User: What is the target, and where does the binder sit?

Advisor: It is a prophage maintenance system killer protein from Mycobacteriales, possibly just one domain of it. The binder, a nanobody, sits on a patch of helices and loops that includes both ends of the target chain.

User: The target sequence is: MSIEHLSGTIIEGINARIGGGLRDHEMLAGAVGRPMTSAFGQEAFPTVWDKAGVYIHSLSSTQCFSDGNKRTAWISAVTFLELNGVGLRPVMTVEAEAFVLAVSRSLFDTTDDPGRTLRRAAEWFRVNAIW

The starting nanobody, numbered sequentially rather than by an antibody scheme, is: QVQLQESGGGLVQAGGSLRLSCAASGNLDRYSSLGWYRQAPGKERELVAGIVRGGLFRYADSVKGRFTISRDNAKNTVYLQMNSLKPEDTAVYYCAVKEKPLTILLLSKYYWGQGTQVTVSS

A model of the two together, with the target as the first chain:
């Protein structure tokens, strides 16, 4: 069973329910496409955990919407996991907010390791998953 | 509504093997997860083995290394290979599928087979 990805329509619908509006259609299209990025037949983000982290980063940092970008990013990542059969343990609002903020700002990246934050996000999803 | 039909249960001696099959009336790729559950008398139903999307597999600790879940896409069938069977594996085994969420509200239904009895004698 292959991984199912979110559509721009679904993500826009999530944002609309929390009171936002689409600001930049091309930014949203880029954020929607990024989890599917591949080169030479290899996916840049092969696991559901990697892709969930990419949804967080892309939607929280690109300002696709007029409001609610961080909440949209969180709900989108959770929705993506559920679409693929994966749930999360209960997560307190303050924990989710801290997690999204850390990922959106790439807080754990270093000059020598610019992918570190995304790998930590993927591991966080894997450890906290219920399926 | 999908229909699930389990087969392959029966009576087996401890240390033996059985292969359970679950034939689905429709395409298994429309579901978010596929699984085998079991319920022994007086106990709650528990997950034995599951398949979710992205090549992820889950096993109960009590069956790891002995049981293997698999699927055949062409036959719309899910399998449970059970090796090194123990008397504590005695239960009714159920096949189940979880529907993909239809909306962003994440409400999903499970569909269950009727079950197949597995009895492991000592």
């Amino acid at each position: 069973m292959s991984i199912e990805h979110l559509s721009g329509t679904i993500i826009e619908g999530i944002n609309a329910r929390i009171g936002g509006g689409l600001r930049d259609h091309e930014m949203l299209a880029g954020a929607v496409g990024r989890p599917m990025t591949s080169a030479f037949g290899q996916e840049a983000f092969p696991t559901v955990w990697d892709k969930a982290g990419v949804y967080i980063h892309s939607l929280s940092s690109t300002q696709c919407f007029s409001d609610g970008n961080k909440r949209t990013a969180w709900i989108s990542a959770v929705t993506f996991l559920e679409l693929n059969g994966v749930g999360l343990r209960p997560v307190m609002t303050v924990e989710a907010e801290a997690f999204v903020l850390a990922v959106s700002r790439s807080l754990f990246d270093t000059t020598d390791d610019p992918g570190r934050t995304l790998r930590r996000a993927a591991e966080w999803f894997r450890v906290n998953a219920i399926w | 509504q999908v229909q699930l039909q389990e087969s392959g249960g029966g009576l087996v001696q401890a240390g033996g093997s059985l292969r359970l099959s679950c034939a689905a009336s429709g395409n298994l790729d429309r579901y978010s997860s596929l699984g085998w559950y079991r319920q022994a008398p007086g106990k709650e139903r528990e997950l034995v083995a599951g398949i979710v999307r992205g090549g992820l597999f889950r096993y109960a600790d009590s069956v790891k290394g002995r049981f293997t879940i698999s699927r055949d896409n062409a036959k719309n069938t899910v399998y449970l290979q059970m090796n090194s069977l123990k008397p504590e594996d005695t239960a009714v085994y159920y096949c189940a599928v979880k529907e993909k969420p239809l909306t962003i509200l994440l409400l999903s239904k499970y569909y269950w087979g009727q079950g197949t009895q597995v009895t492991v004698s000592s």

How are substitutions judged?

Advisor: Each round is compared with the working design, the best so far. Structures and outcomes alike come from computation, not experiment.

User: Binder Leu105 to Trp, in CDR3: keep or toss?

Advisor: Toss; predicted binding worsens. Leu only grazes target Arg17, while Trp lies against Arg17 and Ile75. But binder Ile104 loses Arg17 and Leu106 loses target Thr79, so the ring may gain at its neighbors' expense.

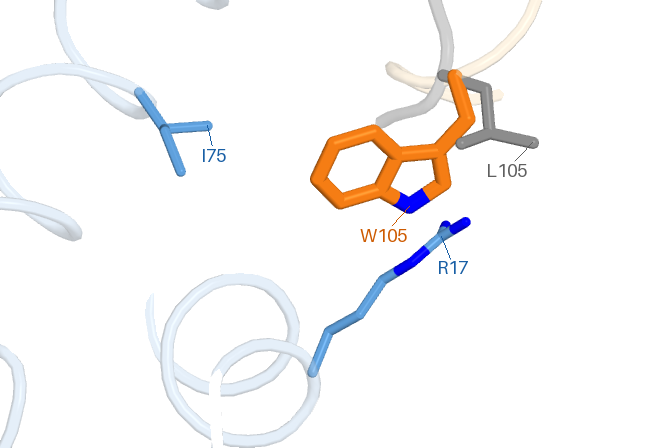
Leu105 to Trp by target Arg17 and Ile75, with the old side chain gray, the new orange and target residues blue. These views use one predicted model apiece and draw its polar contacts as dashes; only those that persist from model to model count as bonds in the text.

User: Do Ser33 to Lys in CDR1, Val52 to Ser in CDR2 and Leu105 to Trp together push affinity up or down?

Advisor: Up, by prediction, and this becomes the working design. Lys33 reaches target Gly85 and Trp131, Ser52 keeps Gly85 but releases Trp131, and Trp105 meets Ile14, Arg17 and Ile75. Binder framework residues Tyr37 and Leu47 also engage Trp131. Since Trp105 alone hurts, its partners probably matter, though neither is isolated.

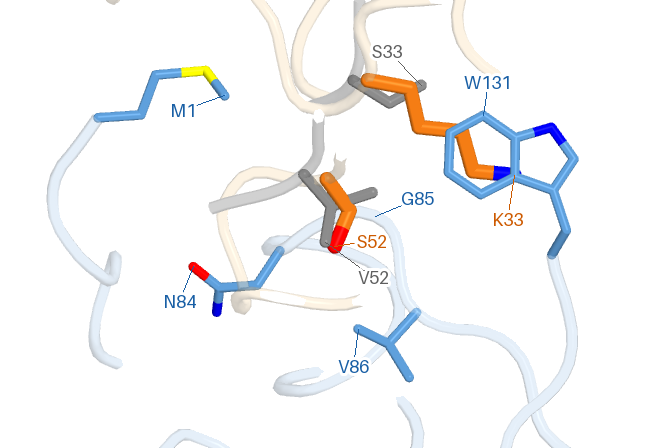
Val52 to Ser and Ser33 to Lys near target Met1, Gly85 and Trp131.

User: Would Ser32 to Ile, in CDR1, change binding?

Advisor: Yes, it is predicted to strengthen, so Ile32 stays. Ser merely skims target Leu83, Asn84 and Gly85, whereas Ile settles against Gly85. Glycine leaves backbone exposed, which a branched hydrophobic side chain may cover well.

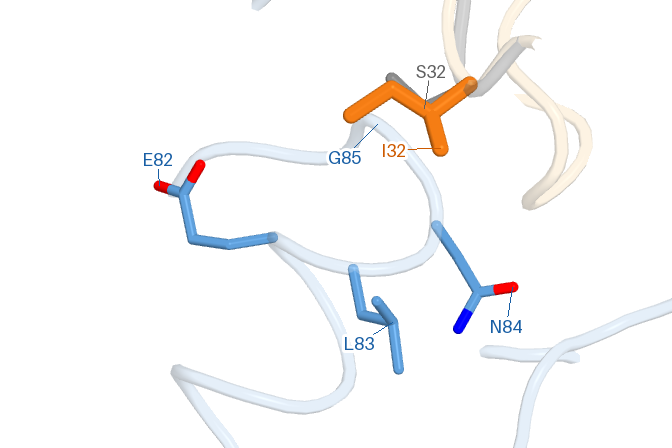
Ser32 to Ile beside target Leu83, Asn84 and Gly85.

User: Is it true that Arg53 to Phe in CDR2, with Lys100 to Ile in CDR3, leaves binding unaffected?

Advisor: No, predicted binding drops sharply. Arg53 touches target Met1 and Glu4 and hydrogen-bonds to the backbones of Ser2 and Asn84; Lys100 forms a salt bridge with Glu4. Removing both positive charges near that acid may be the cost, but the variant cannot be placed reliably, so its contacts are unknown.

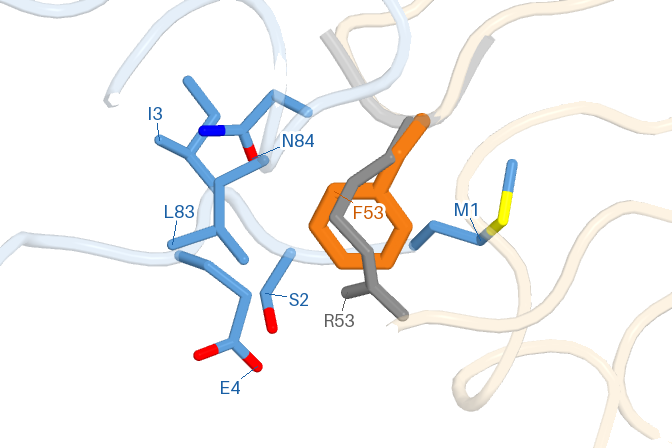
Arg53 to Phe, laid onto the earlier design's pose, near target Met1, Glu4 and Asn84.

User: Would Leu28 to Ile, Ile32 to Ser and Leu34 to Thr, all in CDR1, bind less well?

Advisor: Yes, less well as modelled. Positions 28 and 34 lose touch with target Met1, and Ser32 loosens the hold on Gly85. That reversal undoes an earlier gain and plausibly contributes.

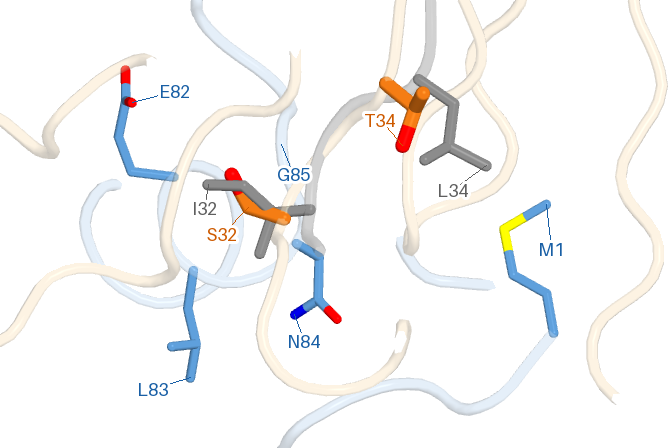
Ile32 to Ser and Leu34 to Thr near target Met1 and Gly85.

User: Statement: Leu28 to Trp, with Leu107 to Gly in CDR3, impairs recognition. True?

Advisor: Not true; predicted recognition improves, and both join the working design. Trp28 rests on target Met1, which Leu only brushes, and binder Ile32 gains target Leu83, although Arg53 leaves Glu4. An aromatic ring suits methionine, but Gly107, despite lacking steady contact, could help by changing its loop.

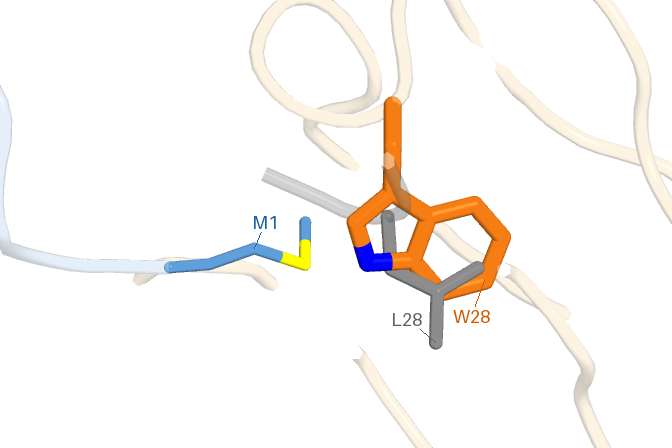
Leu28 to Trp beside target Met1.

User: Arg53 to His: keep or toss?

Advisor: Toss; computed binding is far worse. His still touches target Met1 and Asn84 and bonds to Ser2, but the backbone hydrogen bond to Asn84 goes, and binder Ser52 switches its bond from Asn84 to Gly85. Arginine's length or charge may hold this loop in place.

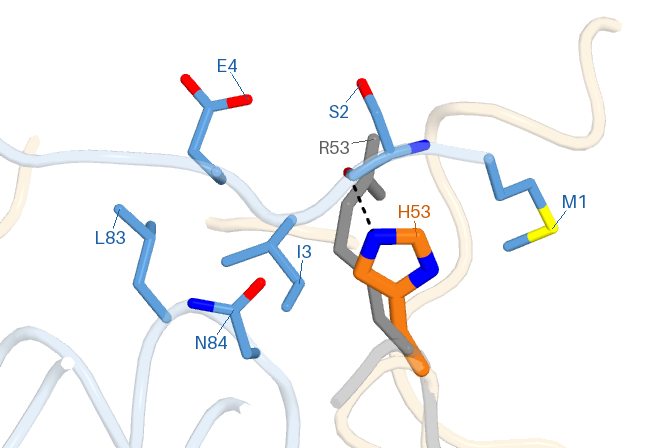
Arg53 to His among target Met1, Ser2 and Asn84.

User: Does Arg58 to Ile, in CDR2, move affinity up or down?

Advisor: Neither, the prediction suggests, so Arg stays. Ile gives up the hydrogen bond to target Ala129's backbone but still leans on Trp131. That bond looks dispensable.

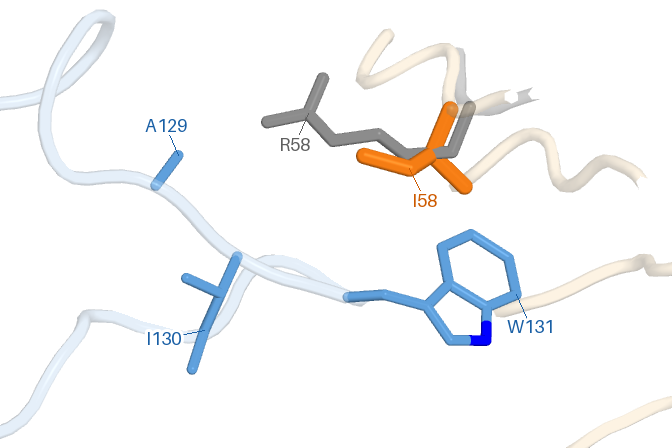
Arg58 to Ile near target Ala129 and Trp131.

User: Would Arg58 to Ile plus Ile104 to Val, in CDR3, bind any differently?

Advisor: Essentially no differently, by prediction, and neither is adopted. Ile58 behaves as before. The shorter Val104 keeps target Ile10 and Thr79 while losing Ile14 and Leu83, so this hydrophobic patch seems to tolerate a small trim.

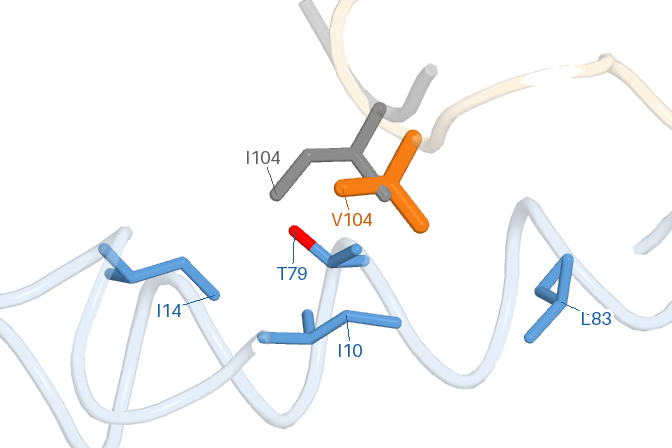
Ile104 to Val facing target Ile10, Ile14, Thr79 and Leu83.

User: Is binding unaffected by Lys100 to Tyr with Trp105 to Asp?

Advisor: No, it is expected to fall steeply. Tyr100 retains target Leu83 but cannot form the Glu4 salt bridge. Asp105 abandons the Gly13, Ile14 and Arg17 surface that Trp covers, and binder Ile104 loses Ile14. Either lost charge pairing or lost hydrophobic cover could be responsible.

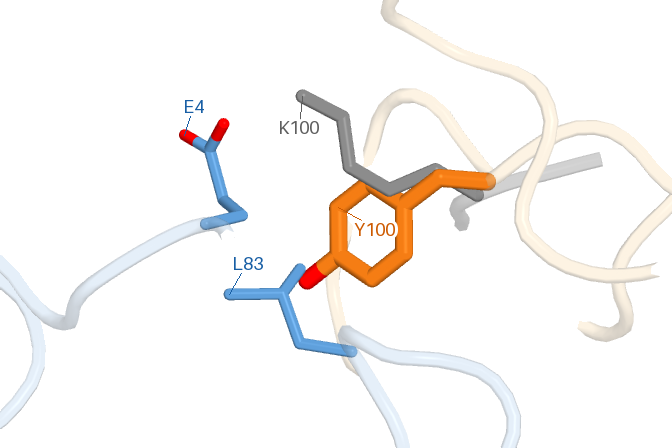
Lys100 to Tyr near target Glu4 and Leu83.

User: Would Leu34 to Pro, Ile51 to Trp in CDR2 and Tyr110 to Ile in CDR3 bind less well?

Advisor: Yes, far less well in the prediction. Pro34 moves against target Met1, Trp51 stays marginal, and Ile110 loses a faint touch on Trp131. These contacts explain little; proline or the bulky Trp might strain the nanobody's fold.

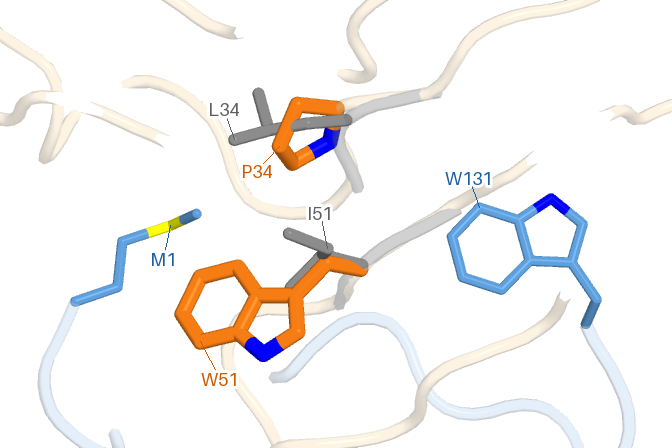
Leu34 to Pro and Ile51 to Trp near target Met1 and Trp131.

User: Statement: Ile32 to Tyr impairs recognition. True?

Advisor: True, and severely, as modelled. Tyr keeps target Leu83 and Gly85 and adds Asn84, but binder Pro101 loses Leu83. With Ile also beating Ser, the space seems to suit a medium hydrophobic side chain, which a ring may overfill.

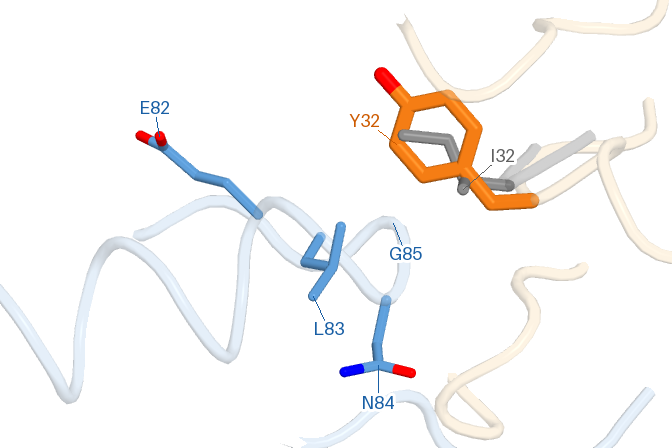
Ile32 to Tyr against target Leu83, Asn84 and Gly85.

User: Arg53 to Leu with Leu56 to Pro, both in CDR2: keep or toss?

Advisor: Toss; predicted binding is much weaker. Leu53 keeps the backbone bond to target Asn84 but loses the one to Ser2. Pro56 trades Val86 and Trp131 for Trp49, and binder Ser52 loses its Asn84 bond. Either substitution could unsettle the loop.

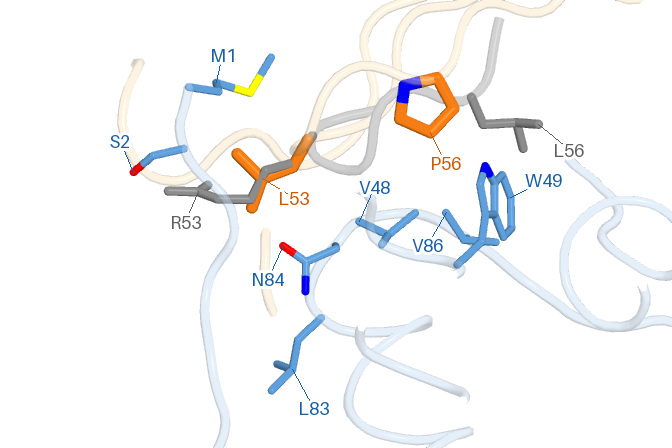
Arg53 to Leu and Leu56 to Pro near target Ser2, Trp49, Asn84 and Val86.

User: Which way do Gly50 to Ile and Arg53 to Ser, also in CDR2, push affinity?

Advisor: Far down, by prediction, with no trustworthy placement to inspect. Ser is probably too short to span target Met1, Ser2 and Asn84 as Arg does, and Ile50 may crowd Trp131, which Gly just skirts.

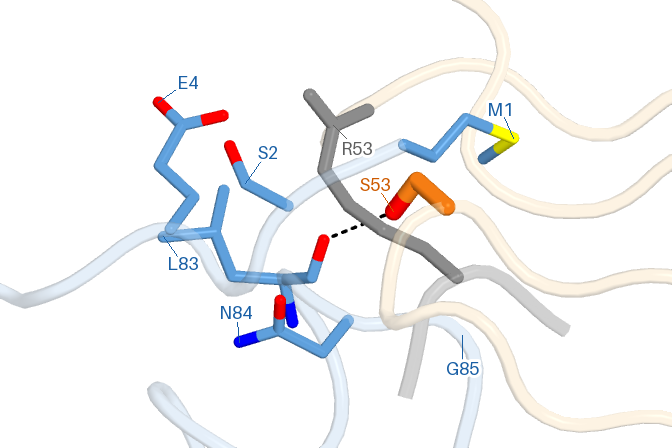
Arg53 to Ser near target Met1, Ser2 and Asn84.

User: Would Tyr31 to His in CDR1, with Ser52 to Arg, change binding?

Advisor: Yes, modelled binding is much weaker. Position 31 stays peripheral. Arg52 bonds to the backbones of target Gly85 and Ile130 and reaches Val86 and Trp131, but binder positions 52 and 54 lose their Asn84 bonds, Leu56 loses Trp131 and Arg58 loses Ala129. The long side chain appears to displace its neighbors.

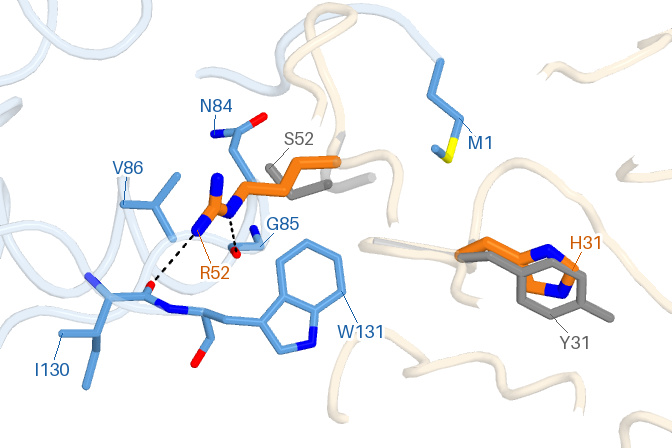
Ser52 to Arg and Tyr31 to His near target Asn84, Gly85, Ile130 and Trp131.

User: Do Ile32 to His, Leu34 to Ile and, in CDR2, Gly54 to Asn leave binding unaffected?

Advisor: No, predicted binding falls heavily, and the variant's position is too uncertain to read contacts. His32 puts a ring where Tyr fares badly, and Asn54 may disfavor the backbone shape that lets Gly bond to target Asn84.

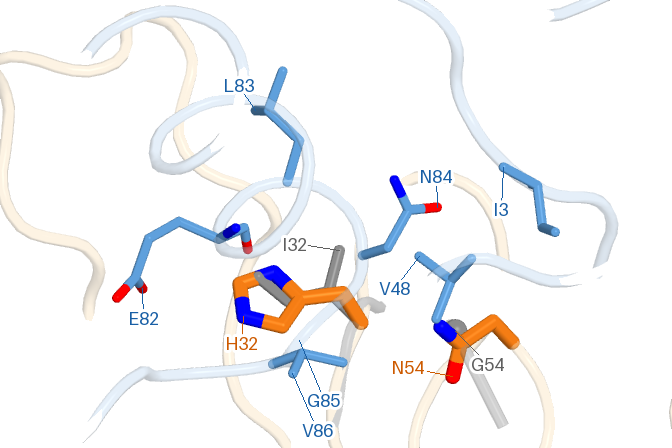
Gly54 to Asn and Ile32 to His, laid onto the earlier design's pose, near target Leu83, Asn84 and Gly85.

User: Would Ser52 to Ala bind less well?

Advisor: Yes, less well as computed. Ala touches target Gly85 and Trp131 but lacks the hydroxyl to bond with Asn84's backbone. Binder Gly54 shifts its bond from Asn84 to Met1, and Leu56 and Arg58 lose the same contacts as with Arg52. The hydroxyl seems to position CDR2.

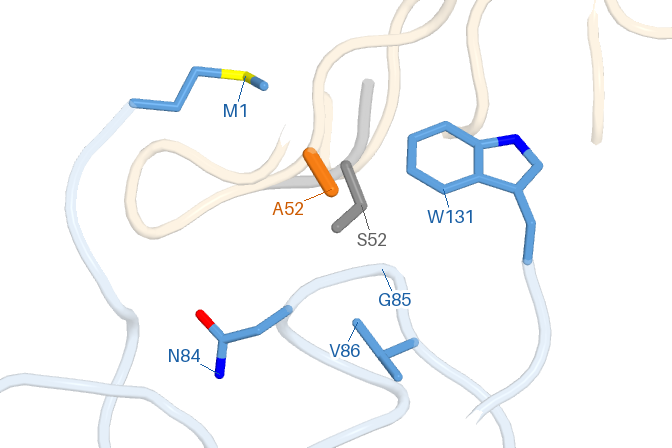
Ser52 to Ala near target Met1, Asn84, Gly85 and Trp131.

User: Which design is best overall?

Advisor: The one from round six, carrying Trp28, Ile32, Lys33, Ser52, Trp105 and Gly107. It is predicted to bind far better than the start, with a confidently modelled interface.

Its sequence is: QVQLQESGGGLVQAGGSLRLSCAASGNWDRYIKLGWYRQAPGKERELVAGISRGGLFRYADSVKGRFTISRDNAKNTVYLQMNSLKPEDTAVYYCAVKEKPLTIWLGSKYYWGQGTQVTVSS

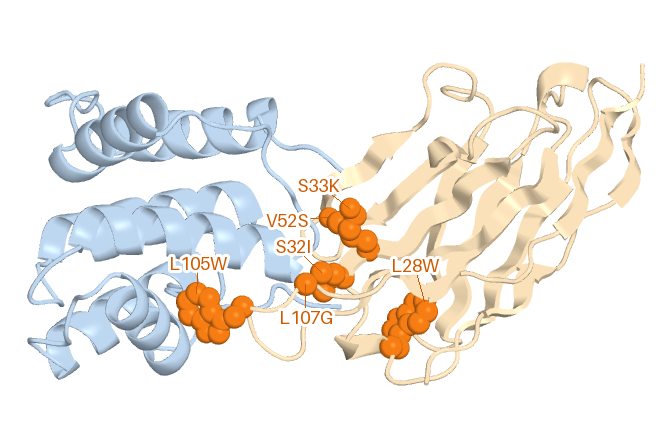
The whole final complex, with the target pale blue, the binder pale orange and side chains that differ from the start as orange spheres.

User: What does this target want from a binder?

Advisor: The predictions favor hydrogen bonds to target Asn84's backbone from binder Ser52, Arg53 and Gly54, with the medium-sized Ile32 covering neighboring Leu83 and Gly85. Every variant lacking Arg53 fares far worse.

Around that core, the favored design sets Trp28 on target Met1, Lys100 against Glu4, and hydrophobic Ile104 and Trp105 on the helix bearing Ile14. Binder Lys33, Tyr37, Leu47 and Leu56 surround target Trp131. Most of these are not tested singly, and Trp105 appears in a gain only alongside Lys33 and Ser52. Position 58 tolerates Ile, and 104 tolerates Val alongside it.

The predictions argue against rings at 32, losing the hydroxyl at 52, replacing Arg53, and stripping Lys100 and Trp105 together. Above all, they discourage buying new contacts by dislodging existing ones.